Side-chain choices in a nanobody designed against HypA

The starting design is a nanobody directed at HypA, a bacterial nickel metallochaperone involved in hydrogenase maturation.

Target sequence: MHEASLMTGLMRRIEEVAAADRAVKVVGVSVRLGALSHMSAEHFTEHFEQAAAGSIAEGARLQIELSEDQTAPWAQDIVLESVEIET

Starting design: QVQLVESGGGLVQAGGSLRLSCAASRRESYKKAMAWFRQAPGKEREFVAKIDIASGSTTYGDSVKGRFTISRDNAEYLVYLQMDSLKPEDTAVYYCAAEEDLRSGSRFLHIFYWGQGTQVTVSS

Predicted starting complex, target first:
């Protein structure tokens, strides 16, 4: 799965949540990285910060959980677990 | 602990139908918004449908609008996805999700809870 595609999908979902809740700012994001997503926590952080620059999520605190189960149903994905917003 | 269990997946020919079920194991797992997402191998997770449990109001992804119907049974803590006119492009693992907000003043935490998924395969 292509990293840019995963990041684009994640950012779209974060922005949809923020818009639905009429957020002023996204201040925190928690994700789980699938074992086959081909991302380290450091690699994810770099891409997220680049994608979030200039957006409602710029500067958001990241919490990142790594999954090691390659047979899990979500092994190839970045799983969004929570979004902390300010209204 | 929130637990969501999907069932009803399987193999079906194009043009056919399937009905998926999502059971919340407890009342506290049956949140105010319940949804279906799907993911095919090598593709990003795609929103399919969402239902507000109190009002019954529904929202659909563009690719499934008119073919899929989300519904609920609040007495049994069940959410269904009726999938009609299935296409090979609908082949994916389908995940039930629950969504909630925990509020504190001007901040709140929007939390997603995800099921384990059920495989749907549509053959041509």
């Amino acid at each position: 799965m292509h990293e840019a595609s995963l990041m684009t999908g994640l950012m779209r979902r974060i922005e949809e949540v923020a818009a639905a809740d009429r957020a002023v700012k996204v201040v925190g994001v928690s994700v789980r990285l699938g074992a086959l997503s081909h991302m380290s926590a450091e690699h994810f952080t770099e891409h997220f910060e680049q994608a979030a620059a200039g957006s409602i999520a710029e500067g958001a605190r990241l919490q990142i959980e790594l999954s090691e189960d390659q047979t899990a149903p979500w092994a190839q994905d970045i799983v969004l677990e929570s979004v902390e917003i300010e209204t | 602990q929130v637990q969501l269990v999907e069932s009803g997946g399987g193999l079906v020919q194009a043009g056919g139908s399937l009905r998926l079920s999502c059971a919340a194991s407890r009342r506290e797992s049956y949140k105010k918004a319940m949804a279906w997402f799907r993911q095919a191998p090598g593709k990003e997770r795609e929103f399919v449908a969402k239902i507000d449990i109190a009002s019954g109001s529904t929202t659909y992804g563009d690719s499934v609008k008119g073919r899929f119907t989300i519904s609920r049974d609040n007495a049994e803590y069940l959410v269904y996805l009726q999938m009609d006119s299935l296409k090979p492009e609908d082949t994916a693992v389908y995940y039930c999700a629950a969504e909630e907000d925990l509020r504190s003043g001007s901040r709140f935490l929007h939390i997603f809870y995800w099921g384990q998924g059920t495989q749907v395969t549509v053959s041509s």

Residues are numbered sequentially along each chain, without an antibody numbering scheme. All structures and outcomes are computed rather than measured, and reflect how a model judges each variant's predicted interface.

The binder's third complementarity-determining region (CDR3) runs alongside HypA's last strand. Its Ser106, Phe108, His110 and Phe112 form backbone hydrogen bonds with target Thr87, Ile85, Val83 and Glu81, respectively. In the binder's framework, Arg45, Tyr95 and Trp114 rest against target Trp74, while Glu44 and Arg45 form salt bridges with target Arg12 and Asp77. Each round edits the working design, the best variant so far.

Round 1. D101Y/L109G/F112H alters CDR3, where Asp101 lies near the like-charged target Asp21, Leu109 touches target Glu84, and Phe112 meets target Val17, Leu80 and Glu81. The combination is predicted to destabilize the complex and is dropped. No reliable pose emerges. Glycine and histidine may sacrifice nonpolar packing, but the edits' effects cannot be separated.

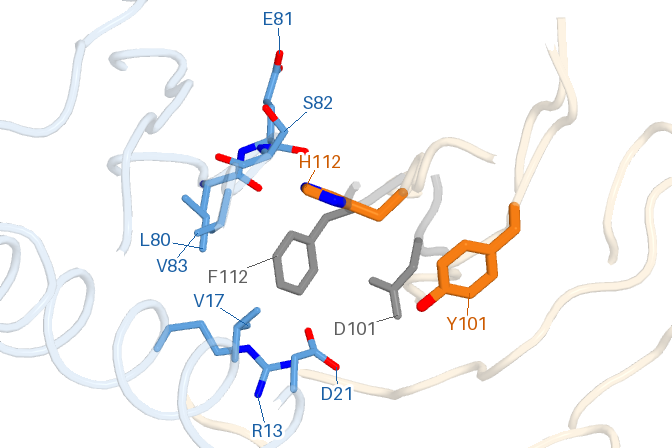
F112H and D101Y are shown with target Val17, Asp21, Leu80 and Glu81, with old side chains gray, new ones orange and target residues blue. Dashes in these pictures mark polar contacts in a single prediction; the description keeps to bonds found in a majority of the models.

Round 2. F108W enlarges a binder ring that lies against target Asp21, Ile85 and Thr87. The variant is predicted to bind far worse, so phenylalanine stays. Its placement is uncertain, though the indole may be too bulky to fit while the backbones remain paired.

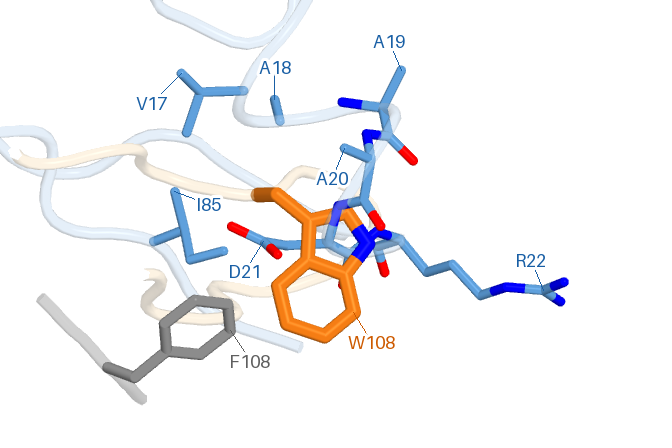
F108W is shown with target Val17, Asp21 and Ile85.

Round 3. S106T/F108L/H110I changes three backbone-paired binder residues. Ser106 bonds to target Thr87, Phe108 covers target Ile85, and His110 touches target Val17 and hydrogen-bonds to target Asp21. The predicted effect is negative, and the starting design stands. Without a dependable pose, the cause is unclear; losing histidine's bond to Asp21 is one possibility.

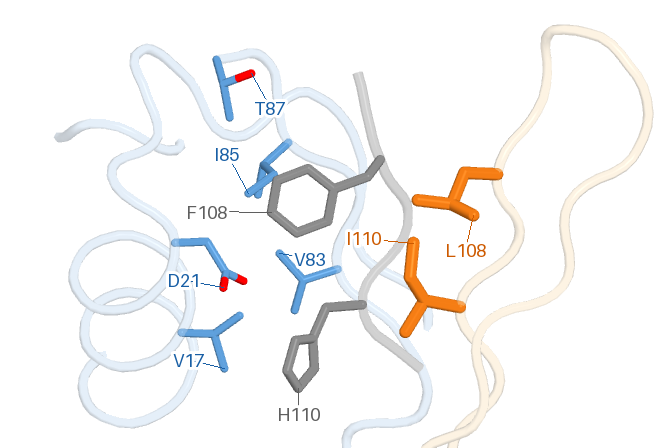
F108L and H110I appear beside target Val17, Asp21, Val83 and Ile85.

Round 4. R107F/L109V/I111G changes the intervening binder positions. Arg107 forms a salt bridge with target Glu84 and touches Glu86, although the like-charged target Arg61 is close. Leu109 also meets Glu84, while Ile111 only grazes target Glu81 and Ser82. The set is expected to hurt greatly and is discarded. The new contacts are unresolved. Removing the salt bridge and loosening the strand with glycine could both contribute.

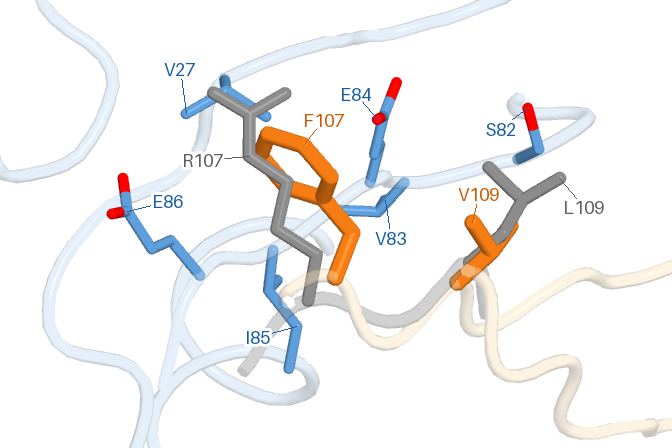
R107F and L109V are drawn with target Val27, Glu84 and Glu86.

Round 5. L109V alone shortens the binder side chain resting on target Glu84. It is predicted to be damaging, and leucine is retained. The variant cannot be placed with confidence, but valine may lack the reach to cover glutamate's methylene groups. The milder penalty suggests that the other edits added to the loss in round 4.

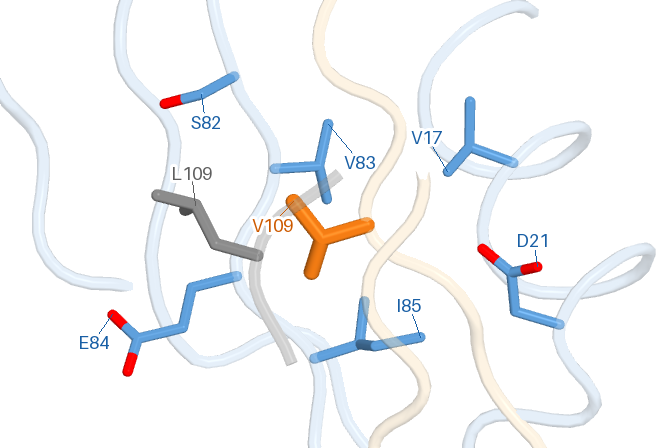
L109V is shown near target Ser82, Val83 and Glu84.

Round 6. F108L alone replaces the binder ring against target Asp21, Ile85 and Thr87. This edit is predicted to stabilize the complex and enters the working design. Leucine gives up Thr87 but keeps the other contacts, including the backbone bond to Ile85. Taken with the tryptophan result, this suggests that a smaller aliphatic group fits best. The loss in round 3 therefore probably involves the accompanying edits.

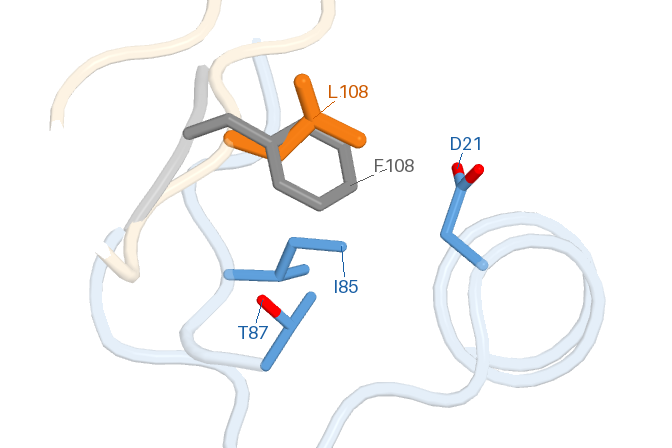
F108L appears with target Asp21, Ile85 and Thr87.

Round 7. F112R introduces a charge where the binder's ring now touches target Arg13, Val17, Leu80 and Glu81. The predicted effect is strongly negative, and the edit is set aside. No trustworthy pose is available. Arginine would plausibly suit the nonpolar Val17 and Leu80 poorly and be repelled by Arg13.

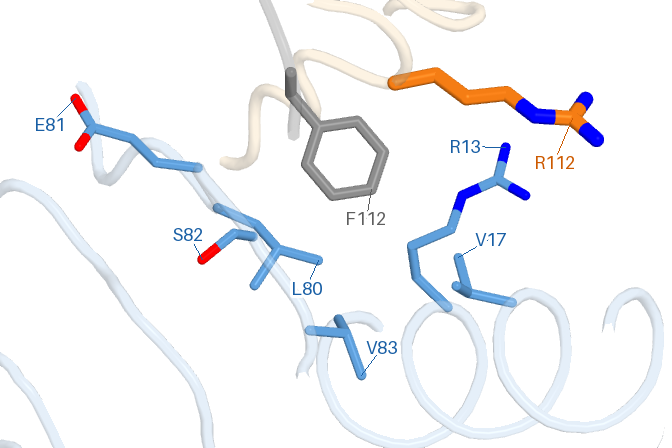
F112R is drawn among target Arg13, Val17, Leu80 and Glu81.

Round 8. D101K/H110I/F112Y reverses the binder charge near target Asp21, replaces the histidine bonded to that aspartate, and adds a hydroxyl to the ring on target Val17 and Leu80. The variant is predicted to bind better and becomes the working design. Lys101 forms a salt bridge with Asp21, Ile110 contacts target Val17 and Ile85, and Tyr112 leaves Leu80 and hydrogen-bonds to target Arg13, which loses its salt bridge to binder Glu99. Turning repulsion into attraction may offset the lost histidine bond, a compensation absent in round 3, although no single edit can be credited.

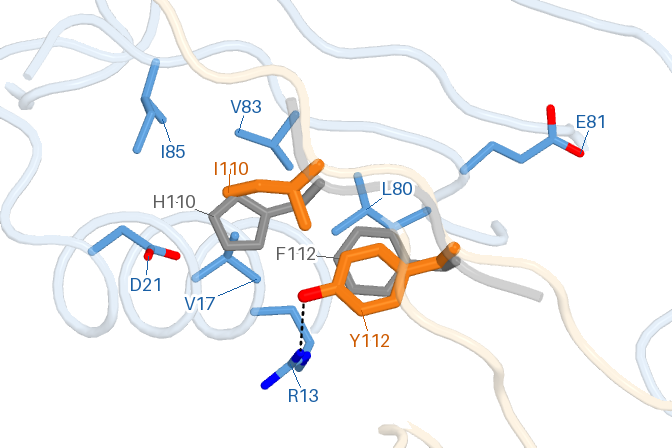
F112Y and H110I are shown with target Arg13, Val17, Asp21 and Ile85.

Round 9. S106D places an acid where the binder's serine hydrogen-bonds to target Glu86 and Thr87. It is predicted to be tolerated, with no clear gain, so serine stays. Aspartate keeps the backbone pairing with Thr87 but loses the Glu86 bond, suggesting that the main chain matters most here.

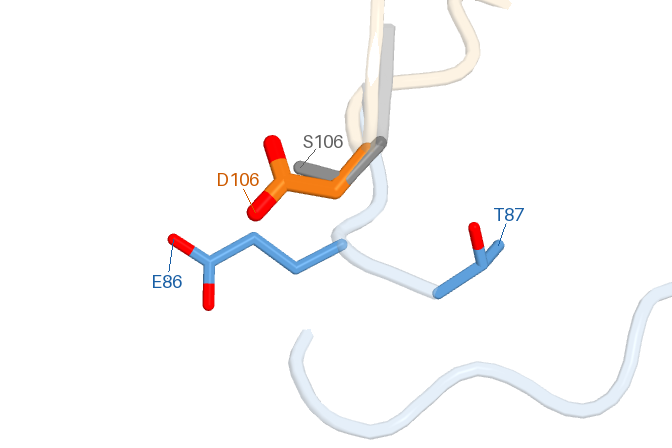
S106D appears beside target Glu86 and Thr87.

Round 10. K31F/K32A/Y112F replaces two lysines in the binder's CDR1 that have no lasting target contact, and removes the hydroxyl from the tyrosine bonded to target Arg13. Together the edits are expected to help, and all are carried forward. Phe112 lies against target Val17, Leu80, Glu81 and Ser82, while the new CDR1 residues still make no steady contact. Renewed packing on Leu80 may contribute, but so may an indirect effect of CDR1.

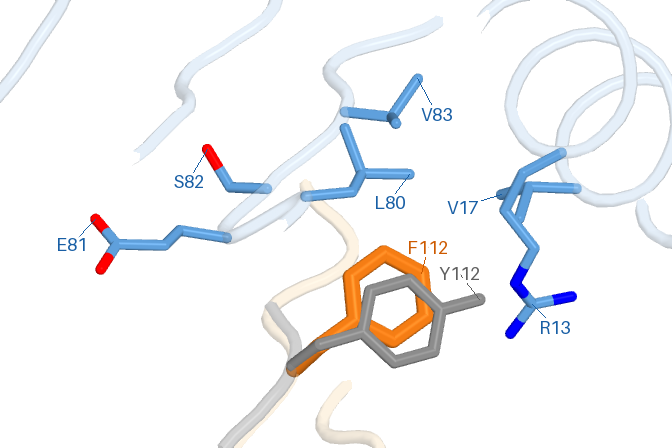
Y112F is drawn with target Arg13, Val17, Leu80 and Ser82.

Round 11. R107I/L109S/F112H replaces the binder arginine now bridging target Glu84 and Glu86, the leucine on Glu84, and the ring on target Val17 and Leu80. The set is predicted to destabilize the complex severely and is rejected. The pose shifts: Ile107 touches Glu84, Ser109 only brushes the target, and His112 meets target Val79 and bonds to the Leu80 backbone. Binder Lys101 also loses its salt bridge. Removing charge pairing and nonpolar packing together probably lets CDR3 slip.

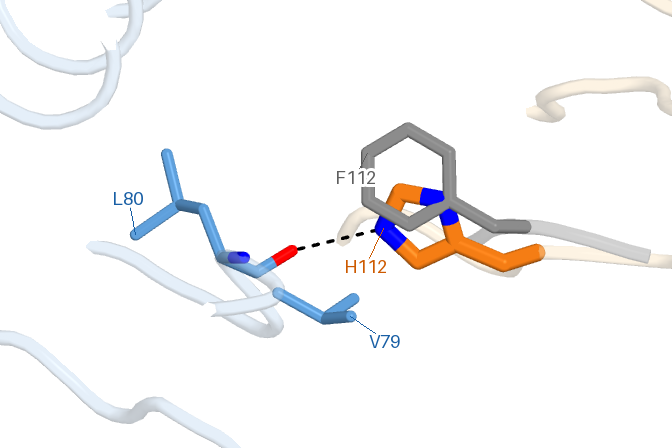
F112H is shown with target Val79 and Leu80.

Round 12. E28L replaces a binder CDR1 glutamate that has no persistent contact with HypA. The edit is predicted to be advantageous and joins the working design. Leucine makes no steady contact either, and binder Ile110 loses touch with target Ile85. The contacts do not explain this gain.

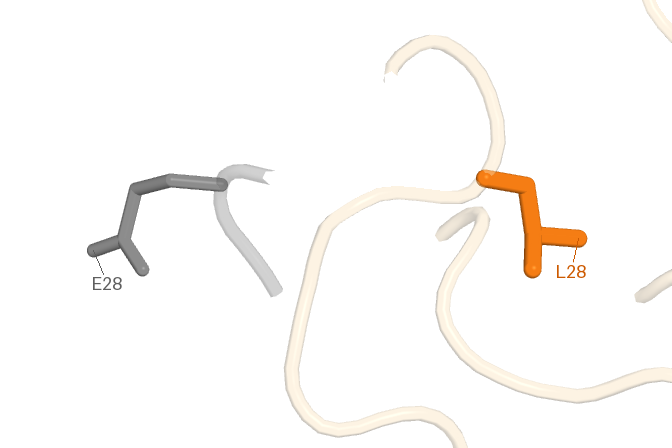
E28L is shown with no target residue close enough to draw.

Round 13. L108I moves the branch point of the binder side chain against target Asp21 and Ile85. The predicted effect is neutral, and leucine remains. Isoleucine preserves those contacts and adds target Thr87, while elsewhere binder Glu44 loses its salt bridge to target Arg12. Either aliphatic isomer appears to fit.

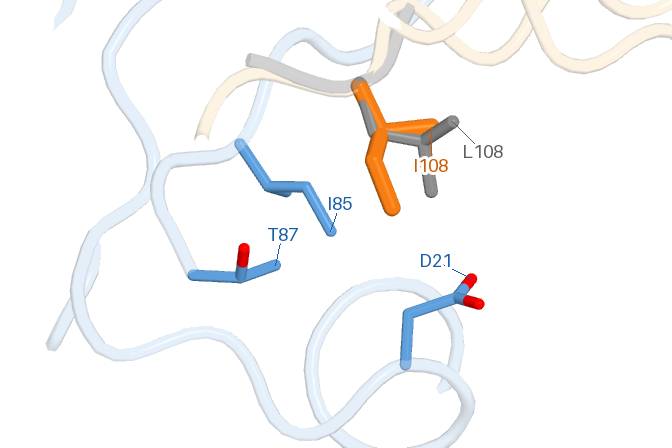
L108I appears with target Asp21, Ile85 and Thr87.

Round 14. S106T adds a methyl group to the binder serine bonded to target Glu86 and Thr87. It is expected neither to help nor to hurt and is not adopted. Threonine makes the same hydrogen bonds. This variant contains every edit from round 3, which suggests that their effect depends on the surrounding sequence.

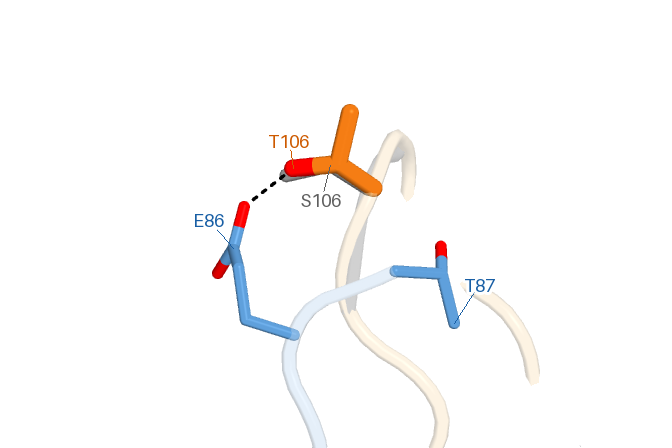
S106T is drawn beside target Glu86 and Thr87.

Round 15. K101R exchanges the binder lysine paired with target Asp21 for another base. The variant is predicted to bind about as well, so the working design keeps lysine. Arginine forms the same salt bridge, implying that charge matters more here than exact shape.

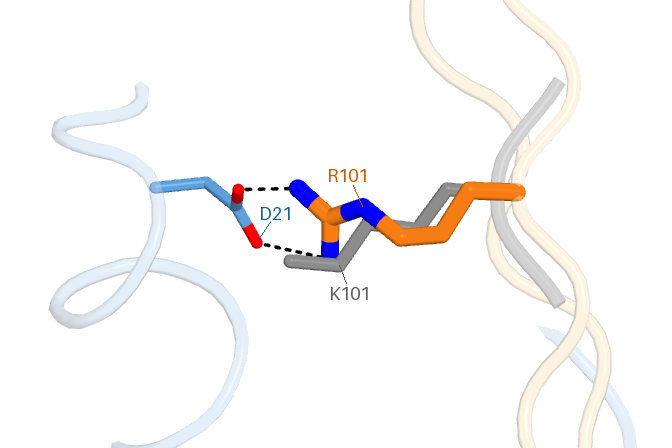
K101R is shown with target Asp21.

Round 16. K101R/R107L/L108S repeats that exchange and replaces both binder Arg107, which bridges target Glu84 and Glu86, and binder Leu108, which touches target Asp21 and Ile85. The combination is predicted to be highly damaging and is dropped. The binder sits differently, with Arg101 and Ser108 at target Asp77, and Leu107 against target residues including Leu6, His38 and Met39. Since K101R alone is tolerated, the other two edits probably undo the original strand pairing.

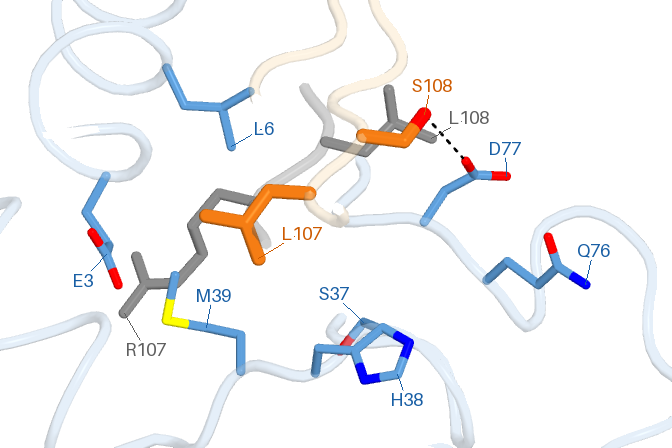
R107L and L108S are drawn with target Leu6, His38, Met39 and Asp77.

The best design overall is the working design from round 12, which carries E28L/K31F/K32A/D101K/F108L/H110I. It is predicted to bind far better than the start, and its interface is modelled with confidence.

Final design: QVQLVESGGGLVQAGGSLRLSCAASRRLSYFAAMAWFRQAPGKEREFVAKIDIASGSTTYGDSVKGRFTISRDNAEYLVYLQMDSLKPEDTAVYYCAAEEKLRSGSRLLIIFYWGQGTQVTVSS

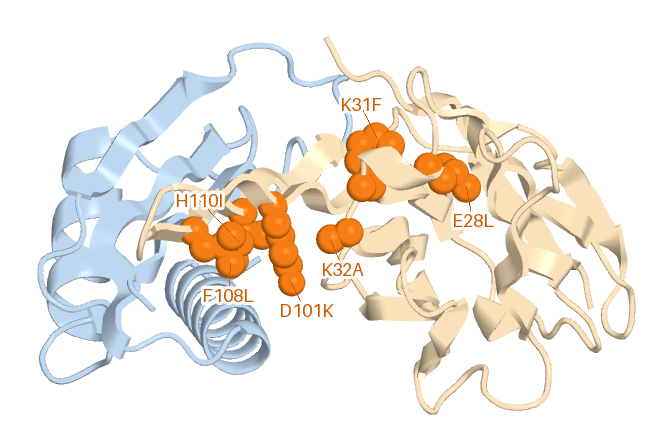
The whole final complex is shown with the target pale blue, the binder pale orange and side chains that differ from the start as orange spheres.

The predictions favor a binder whose CDR3 pairs with HypA's last strand through the backbone at positions 106, 108, 110 and 112, while its framework covers target Trp74 and forms salt bridges with target Arg12 and Asp77. The preferred nonpolar side chains are leucine or isoleucine at binder position 108, leucine at 109 and, judging from combined edits, isoleucine at 110 and phenylalanine at 112, both against target Val17. The favored charges are lysine or arginine at binder position 101, facing target Asp21, and arginine at 107, facing target Glu84 and Glu86, although 107 is never varied alone. Binder position 106 accepts serine, threonine or aspartate, and the nonpolar CDR1 edits accompany gains without steady target contact. The predictions argue against tryptophan at 108, valine at 109, arginine at 112, and combinations that trade the strand's nonpolar side chains for glycine, serine or histidine.